The binder covers a mostly helical surface of an Rrf2 family transcriptional regulator from Pedobacter. Small nonpolar side chains form a patch there, bordered by a run of basic residues, an aspartate, and a tyrosine on a neighbouring strand.

Target sequence: MKITAQEEYGLRILLHIARHADKEGASIPMISDAEGLSAAYVAKLTRTLRLAGYINSTPGNKGGYILAKPAEDININQVMKVLGGSLYSNKFCEDYSGSLKLCTNSVDCSVRSLWQMIQLSVDQLLDHISLKELISTEQESNLQIINKINTLRTAKL

The starting minibinder, 94 residues long: GPDDFDDDDENGRFRAPFRRQMRQFDRRLRRIRAAGDDASPDAMRQLLRLAARQIRDARQALAQTDNPDRRQSLQDIINLAQFLQRRIRAALAQ

Folding the sequences together gives this model.
């Protein structure tokens, strides 16, 4: 299981915008300077986030970006999928089938079941985490995430 | 110039001419930061003129397109060039 650079940096860019945007917004050079990312990479990822509906340009063409909706309405699972896709998808065997161009156990594959269970577990966790939980300090965010995990456990009872 | 802007990137991948301008910005900013107090005033003034040209070219291109994605890319270029000018002016004032 692997978090891609696009997922990591795209999420950091989105957090920067959420934390630092004022009425003029957070601009590409400001984000690049603050996060230590190249302007080219910030431009690529802000375009991805804008086309997905998570950020907008500020009014008046001052060149900043603001959140397109409240942080509590920005689902982390959906953001991660926009930036890097699912950790496992139904197309996994098509991409990694080897020289046969077909998954050898396509009908009954226990390894595919394992990856699907891992993906389901990640989806269940991340579907309950919004950008709002991540805006805080690391200690505060850890507490909020732990509380979400505990709520998921009690809700299954 | 204005015809460096291309809007046919279908997968959210960064367009090549726009990406070249972003990399150029990154190189210029690194040069300014690395120079610090040793900055050549003539080199810095040349960078100011290049940024001013880039702003003019991008503003002309803005007047010639209604494509929202291209317009946003052009505005990003203007912001980067203006940011660069602020850094250069700060370096020349030292």
């Amino acid at each position: 299981m692997k978090i891609t650079a696009q997922e990591e940096y795209g999420l950091r860019i989105l957090l920067h915008i959420a934390r630092h945007a004022d009425k003029e917004g957070a601009s590409i050079p400001m984000i690049s300077d603050a996060e230590g990312l190249s302007a080219a990479y910030v431009a690529k990822l802000t375009r991805t986030l804008r086309l997905a509906g998570y950020i907008n340009s500020t009014p008046g063409n001052k060149g900043g970006y603001i959140l397109a909706k409240p942080a509590e309405d920005i689902n982390i699972n959906q953001v991660m999928k926009v930036l890097g896709g699912s950790l496992y998808s139904n197309k996994f065997c098509e991409d990694y089938s080897g020289s046969l161009k077909l998954c050898t156990n396509s009908v009954d594959c226990s390894v595919r079941s394992l990856w699907q269970m891992i993906q389901l577990s990640v989806d269940q966790l991340l579907d309950h985490i919004s950008l709002k939980e991540l805006i805080s300090t690391e200690q505060e965010s850890n507490l909020q995430i732990i509380n979400k995990i505990n709520t998921l456990r009690t809700a299954k009872l | 110039g204005p015809d460096d802007f291309d809007d046919d990137d279908e997968n959210g991948r960064f367009r090549a001419p726009f990406r070249r301008q972003m990399r150029q910005f990154d190189r210029r900013l690194r040069r300014i930061r690395a120079a610090g107090d040793d900055a050549s005033p003539d080199a810095m003034r040349q960078l100011l003129r290049l940024a001013a040209r880039q702003i003019r070219d991008a503003r002309q291109a803005l007047a010639q397109t209604d494509n929202p994605d291209r317009r946003q890319s052009l505005q990003d270029i203007i912001n980067l060039a203006q940011f660069l000018q602020r850094r250069i002016r700060a370096a020349l004032a030292q």

Every structure and effect described here is predicted, and none is measured. Edits always refer to the binder, and target residues are identified as such.

## Mutant 1: R23E

If the starting binder is edited by R23E, it is predicted to bind about as strongly. Arginine and glutamate alike only graze target A40 from helix 1, so the reversed charge seems to have nothing to act on. The start remains the running best.

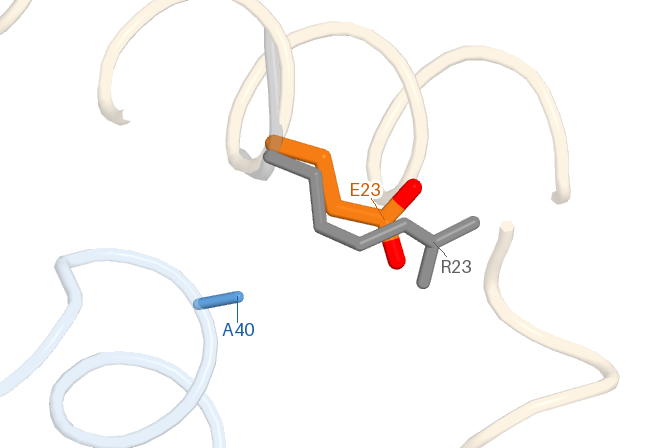
R23E beside target A40, with the old side chain gray, the new one orange and target residues blue. These views use one predicted model apiece and draw its polar contacts as dashes; the text goes by what most predictions agree on, which may be fewer bonds.

## Mutant 2: R19Y

The R19Y substitution greatly enhances predicted affinity. On helix 1, arginine hardly reaches target A40, whereas tyrosine lies against target A43 and K44. The ring probably offers a better packing surface while removing a positive charge near a basic patch. The binder also shifts: its L80 meets target A39, while F18, F25 and D26 give up packing contacts. This becomes the running best.

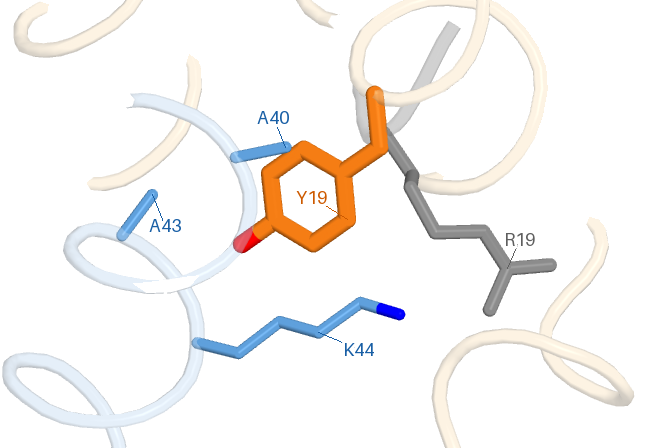
R19Y with target A40, A43 and K44.

## Mutant 3: R23E

Carrying R23E alongside Y19, the binder outperforms the running best in predicted binding. In this pose R23 sits near the like charge of target K44. Glutamate removes that pairing and hydrogen bonds to target S38. Binder F5 and D6 also engage target R47 as binder R15 leaves it. Relief of repulsion plausibly explains why an edit that was neutral before now helps, and it is carried forward.

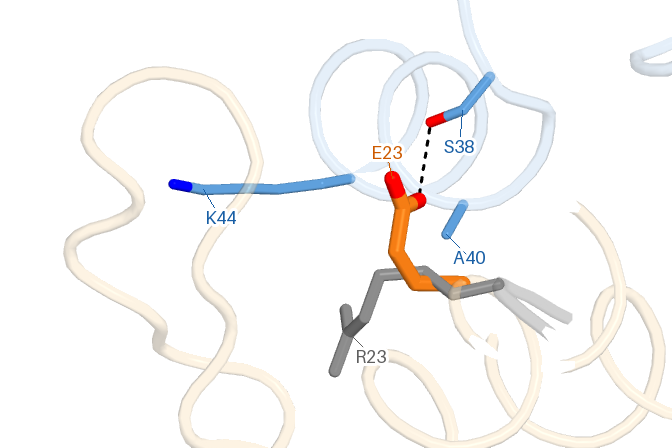
R23E with target S38, A40 and K44.

## Mutant 4: L80F

Computed affinity following L80F turns out far lower. Leucine on helix 3 rests against target I28, P29 and A39, but with phenylalanine the complex cannot be placed reliably. The ring may fit poorly in this particular background, though no contacts are available to confirm it. Leucine stays.

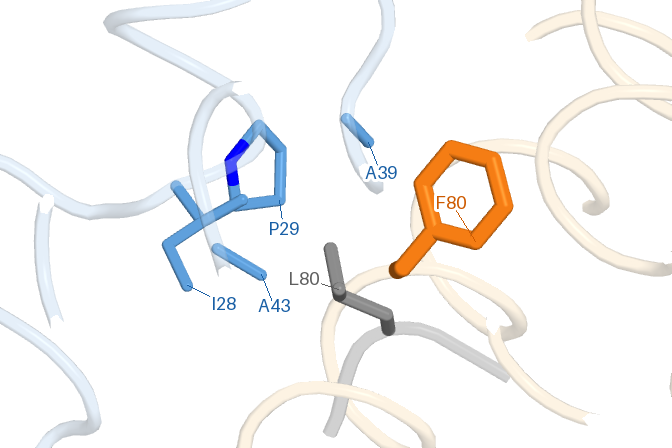
L80F with target I28, P29, A39 and A43.

## Mutant 5: F83Y

Introducing F83Y keeps predicted affinity about the same. Either ring on helix 3 covers target P29, so the added hydroxyl appears to matter little. Binder Q72 loses its hydrogen bond to target Y65 without evident cost. The running best is unchanged.

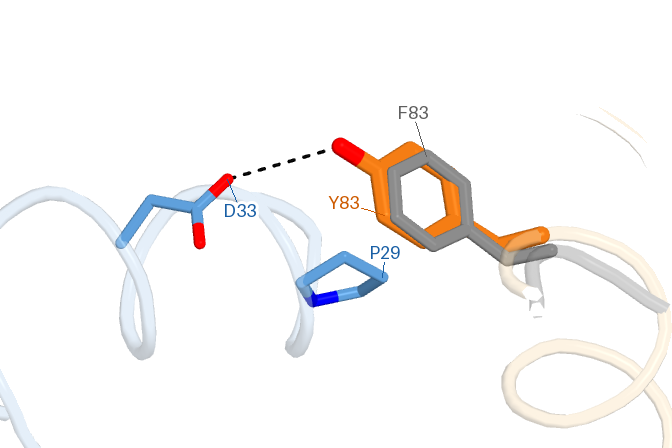
F83Y with target P29 and D33.

## Mutant 6: F83P

If the binder is edited by F83P, it is expected to bind less strongly. The ring's contact with target P29 disappears, and binder L80 leaves target I28, although M22 gains packing against target A39 and A43. Proline also lacks a backbone amide hydrogen and may distort helix 3. The edit is dropped.

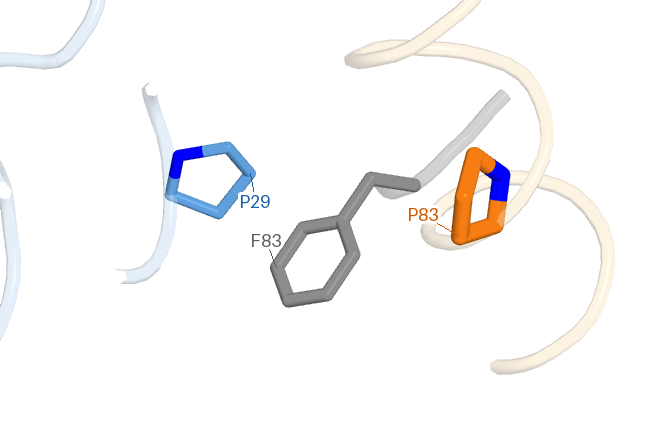
F83P with target P29.

## Mutant 7: D26S

The D26S substitution sharply reduces predicted affinity. Aspartate on helix 1 sits against target S38, and the serine variant has no dependable docking arrangement. That modest contact does not explain so large a loss, although aspartate's charge or reach may help position the helix. D26 is retained.

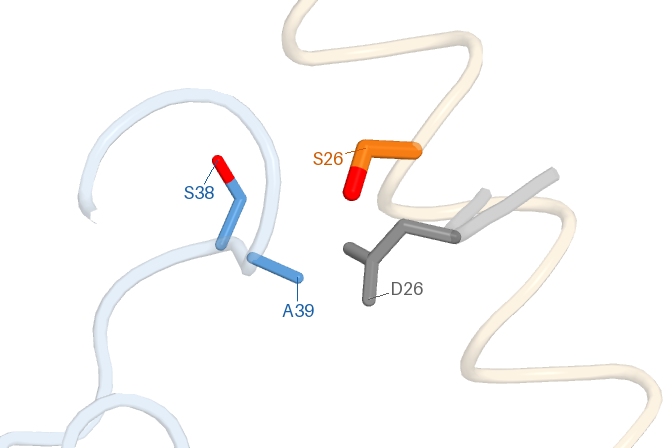
D26S laid onto the earlier design's pose, with target S38 and A39.

## Mutant 8: M22Y

Carrying M22Y, the binder underperforms the running best in modelled binding. Methionine on helix 1 only brushes target A40, while tyrosine reaches target I28, A39, A40 and A43. The pose shifts, however. Binder F25 and D26 gain packing, but F5 and D6 lose their polar links to target R47, and F14 leaves target A40. The bulky ring seems to gain local contact at the expense of the binder's loop, and methionine stays.

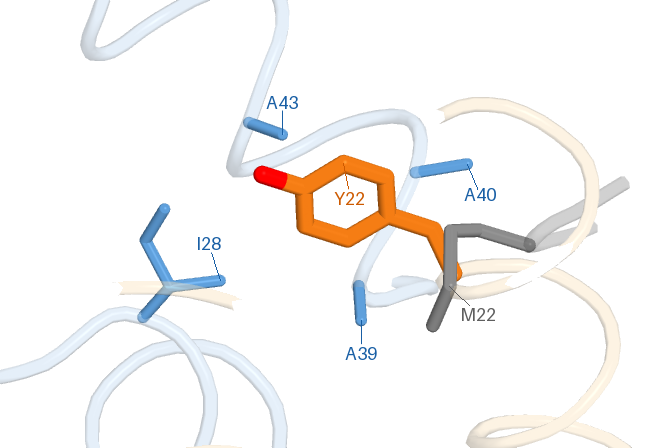
M22Y with target I28, A39, A40 and A43.

## Mutant 9: D8Q+E23Y

Predicted affinity following D8Q+E23Y is far lower. In the loop, position 8 loses its faint contact with target K44. On helix 1, position 23 trades a hydrogen bond to target S38 for packing against target A40. Binder F5 and F14 lose contacts too. Removing negative charge beside a basic surface is a plausible cause, but the edits cannot be judged separately. Neither is kept.

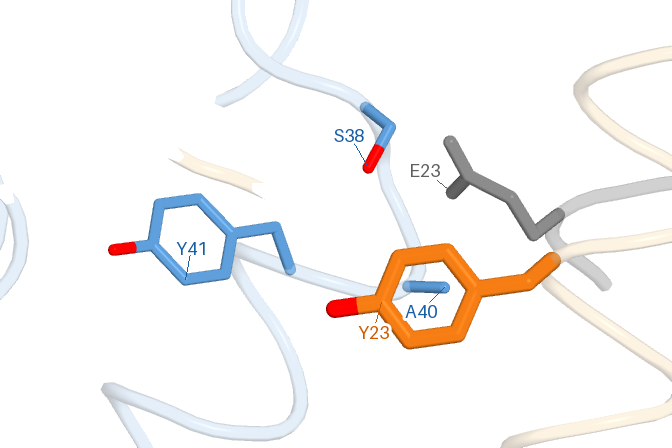
E23Y with target S38, A40 and Y41.

## Mutant 10: D6E+D76E

Introducing D6E+D76E greatly lowers computed affinity. Loop position 6 loses its salt bridge to target R47. On helix 3, E76 still touches target I28 and Y65, but the pose moves and neither it nor binder Q72 hydrogen bonds to that tyrosine. A new bond from binder S73 to target R47 evidently does not compensate. Both edits preserve charge, which points to side-chain length at one or both sites. The aspartates stay.

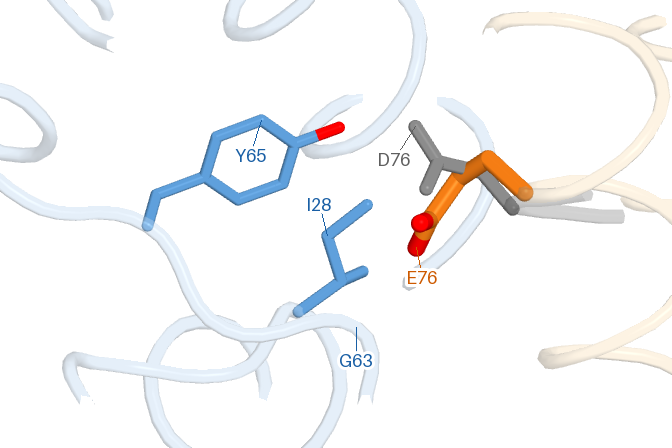
D76E with target I28, G63 and Y65.

## Mutant 11: L80Y+L84W

If the binder is edited by L80Y+L84W, it is predicted to bind more strongly. On helix 3, Y80 keeps target P29 and A39 but gives up target I28. W84 reaches target P29, where leucine had no lasting contact. Binder M22 also settles against target A39 and A43, and Q72 hydrogen bonds to target N61.

Aromatic faces pack well against proline, so the cluster of Y80, F83 and W84 may account for the gain, though neither edit can be credited alone. Both enter the running best.

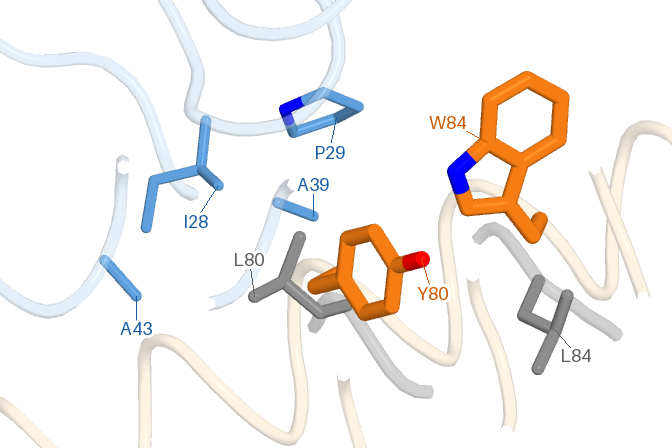
L80Y+L84W with target I28, P29, A39 and A43.

## Mutant 12: Q21E

The Q21E substitution is essentially neutral for predicted affinity. Neither side chain at this helix 1 position holds a contact with the target, which probably explains why the extra charge makes no difference. It is not carried forward.

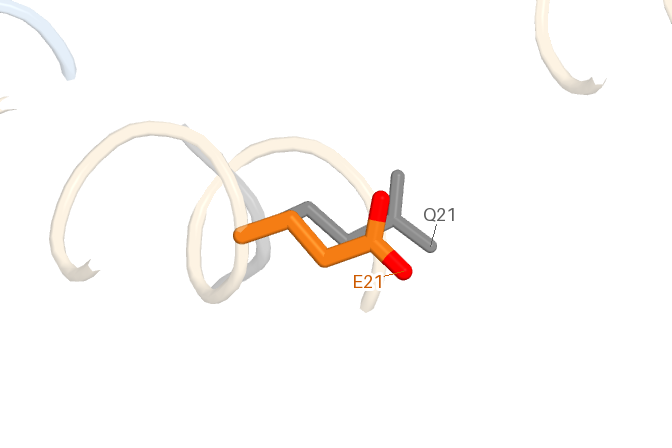
Q21E, with no target residue close enough to be drawn.

## Mutant 13: Y19L+F83V

Carrying Y19L+F83V, the binder falls far below the running best in predicted binding. The edits remove the helix 1 ring that covers target A43 and K44 and a helix 3 ring that covers target P29, and no reliable pose emerges. Smaller aliphatic groups may fail to span those gaps, though each edit's share is unknown. Both rings stay.

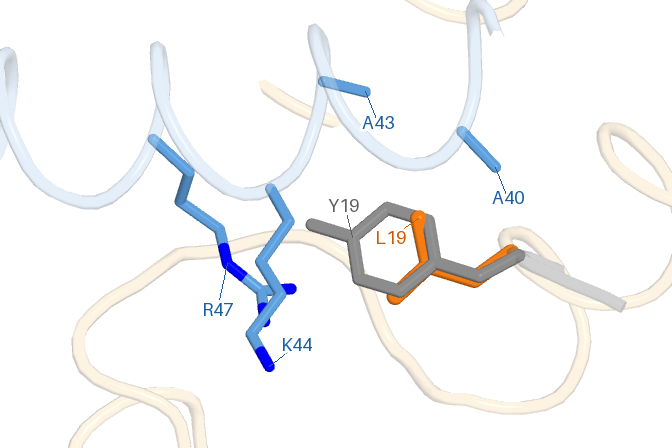
Y19L with target A40, A43, K44 and R47.

## Mutant 14: D26L+F83V

Modelled affinity following D26L+F83V turns out far lower. Beforehand, D26 lightly touches target S38 and A39, and F83 lies on target P29; afterwards the binder's placement is uncertain. Valine's weak helix preference and the loss of aspartate could each contribute, in line with the earlier F83P and D26S results. The running best stands.

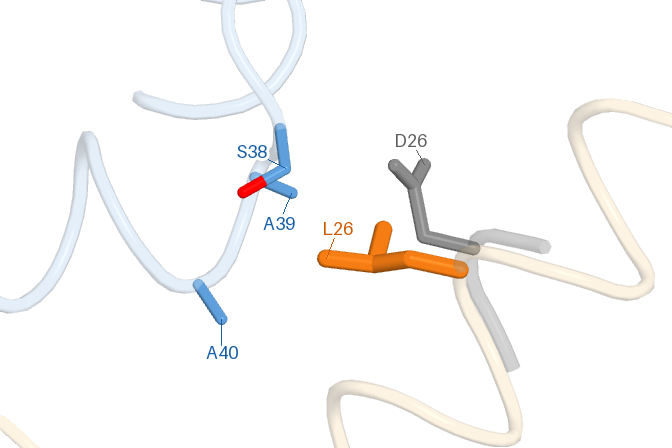
D26L laid onto the earlier design's pose, with target S38, A39 and A40.

## Mutant 15: D8P+Y80F

Introducing D8P+Y80F leaves expected affinity about level. F80 covers target P29 and A39 as tyrosine does. In the loop, P8 packs against target Y41 and K44, where aspartate only skims the lysine. Binder D7 gains a salt bridge to target K44 in place of a backbone hydrogen bond, while D6 and E23 lose their polar links.

Phenylalanine at position 80 is thus tolerated here, unlike in mutant 4, perhaps because W84 now adjoins it. Neither edit is adopted.

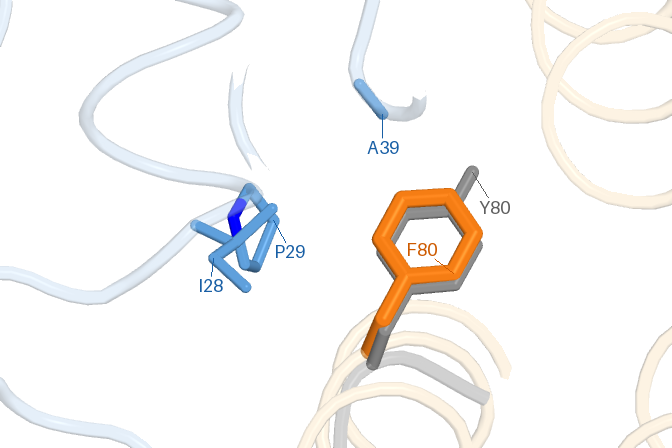
Y80F with target I28, P29 and A39.

## Mutant 16: A43G

If the binder's own A43 is edited to glycine, it is predicted to bind about as strongly. This helix 2 position has no persistent target contact in either form. Binder E23 loses its hydrogen bond to target S38, suggesting that this bond is dispensable. Alanine stays.

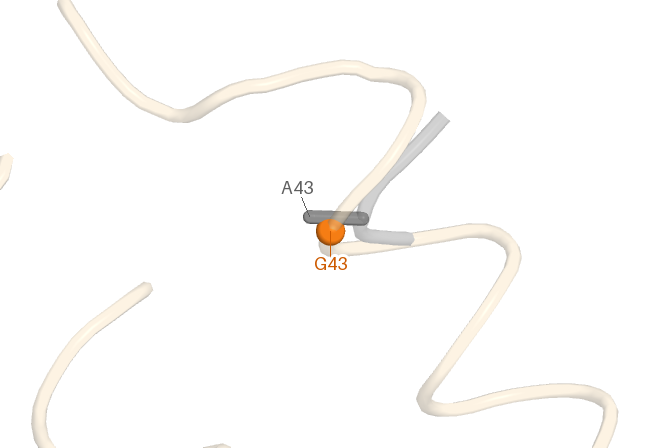
Binder edit A43G, with no target residue close enough to be drawn.

## Mutant 17: D6T+F14H

The D6T+F14H substitutions are together about neutral for computed affinity. Threonine gives up the salt bridge to target R47, and histidine keeps target K44 while losing phenylalanine's contacts with target A40 and Y41. Binder D7 and E23 lose hydrogen bonds, and E23 gains packing against target A40.

These loop positions appear forgiving, which hints, without proving, that D76E is the costlier edit in mutant 10. The running best is unchanged.

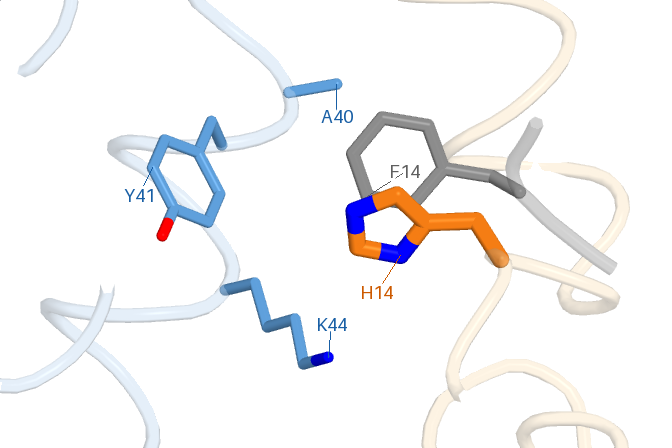
F14H with target A40, Y41 and K44.

## Mutant 18: D69M

Carrying D69M, the binder trails the running best in predicted binding. Methionine on helix 3 preserves packing against target L51 but cannot form aspartate's salt bridges to target R47 and R50. Binder D3 and S73 pick up target R47, while F5, Q72 and D76 lose contacts. The arginines apparently favor a carboxylate at this spot, and D69 stays.

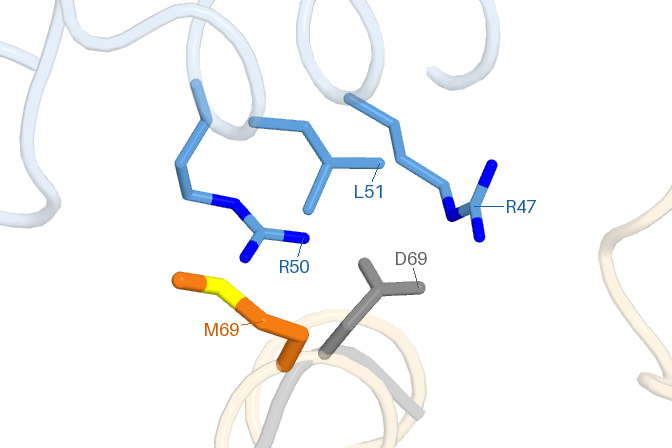
D69M with target R47, R50 and L51.

## What this target wants

The best design overall is mutant 11, which carries R19Y+R23E+L80Y+L84W. It is predicted to bind far more strongly than the start, and its interface is modelled with confidence.

Final sequence: GPDDFDDDDENGRFRAPFYRQMEQFDRRLRRIRAAGDDASPDAMRQLLRLAARQIRDARQALAQTDNPDRRQSLQDIINYAQFWQRRIRAALAQ

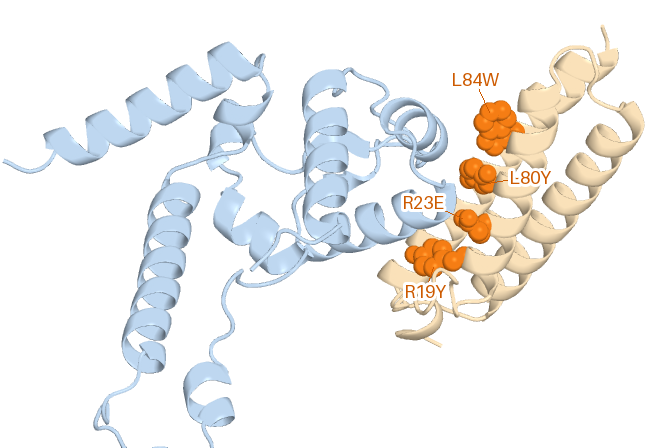
The whole final complex, with the target pale blue, the binder pale orange and side chains that differ from the start as orange spheres.

The predictions favor an interface carried by helices 1 and 3, combining aromatic packing with well-placed acids. On helix 1, they favor tyrosine at 19 against target A43 and K44, flexible methionine at 22 over the target's alanines, glutamate at 23 once Y19 is present, and aspartate at 26 near target S38.

On helix 3, they favor aspartate at 69 facing target R47 and R50, and probably aspartate at 76 to hydrogen bond with target Y65. Aromatic side chains at 80, 83 and 84 together suit target P29, with either phenylalanine or tyrosine serving at 83.

They disfavor positive charge near target K44, tyrosine at 22, loss of the ring at 83, and phenylalanine at 80 while 84 is still leucine. Even lengthening acidic side chains calls for caution. Positions 21 and 43 and parts of the binder's N-terminal loop tolerate some change, but show no predicted gain from it.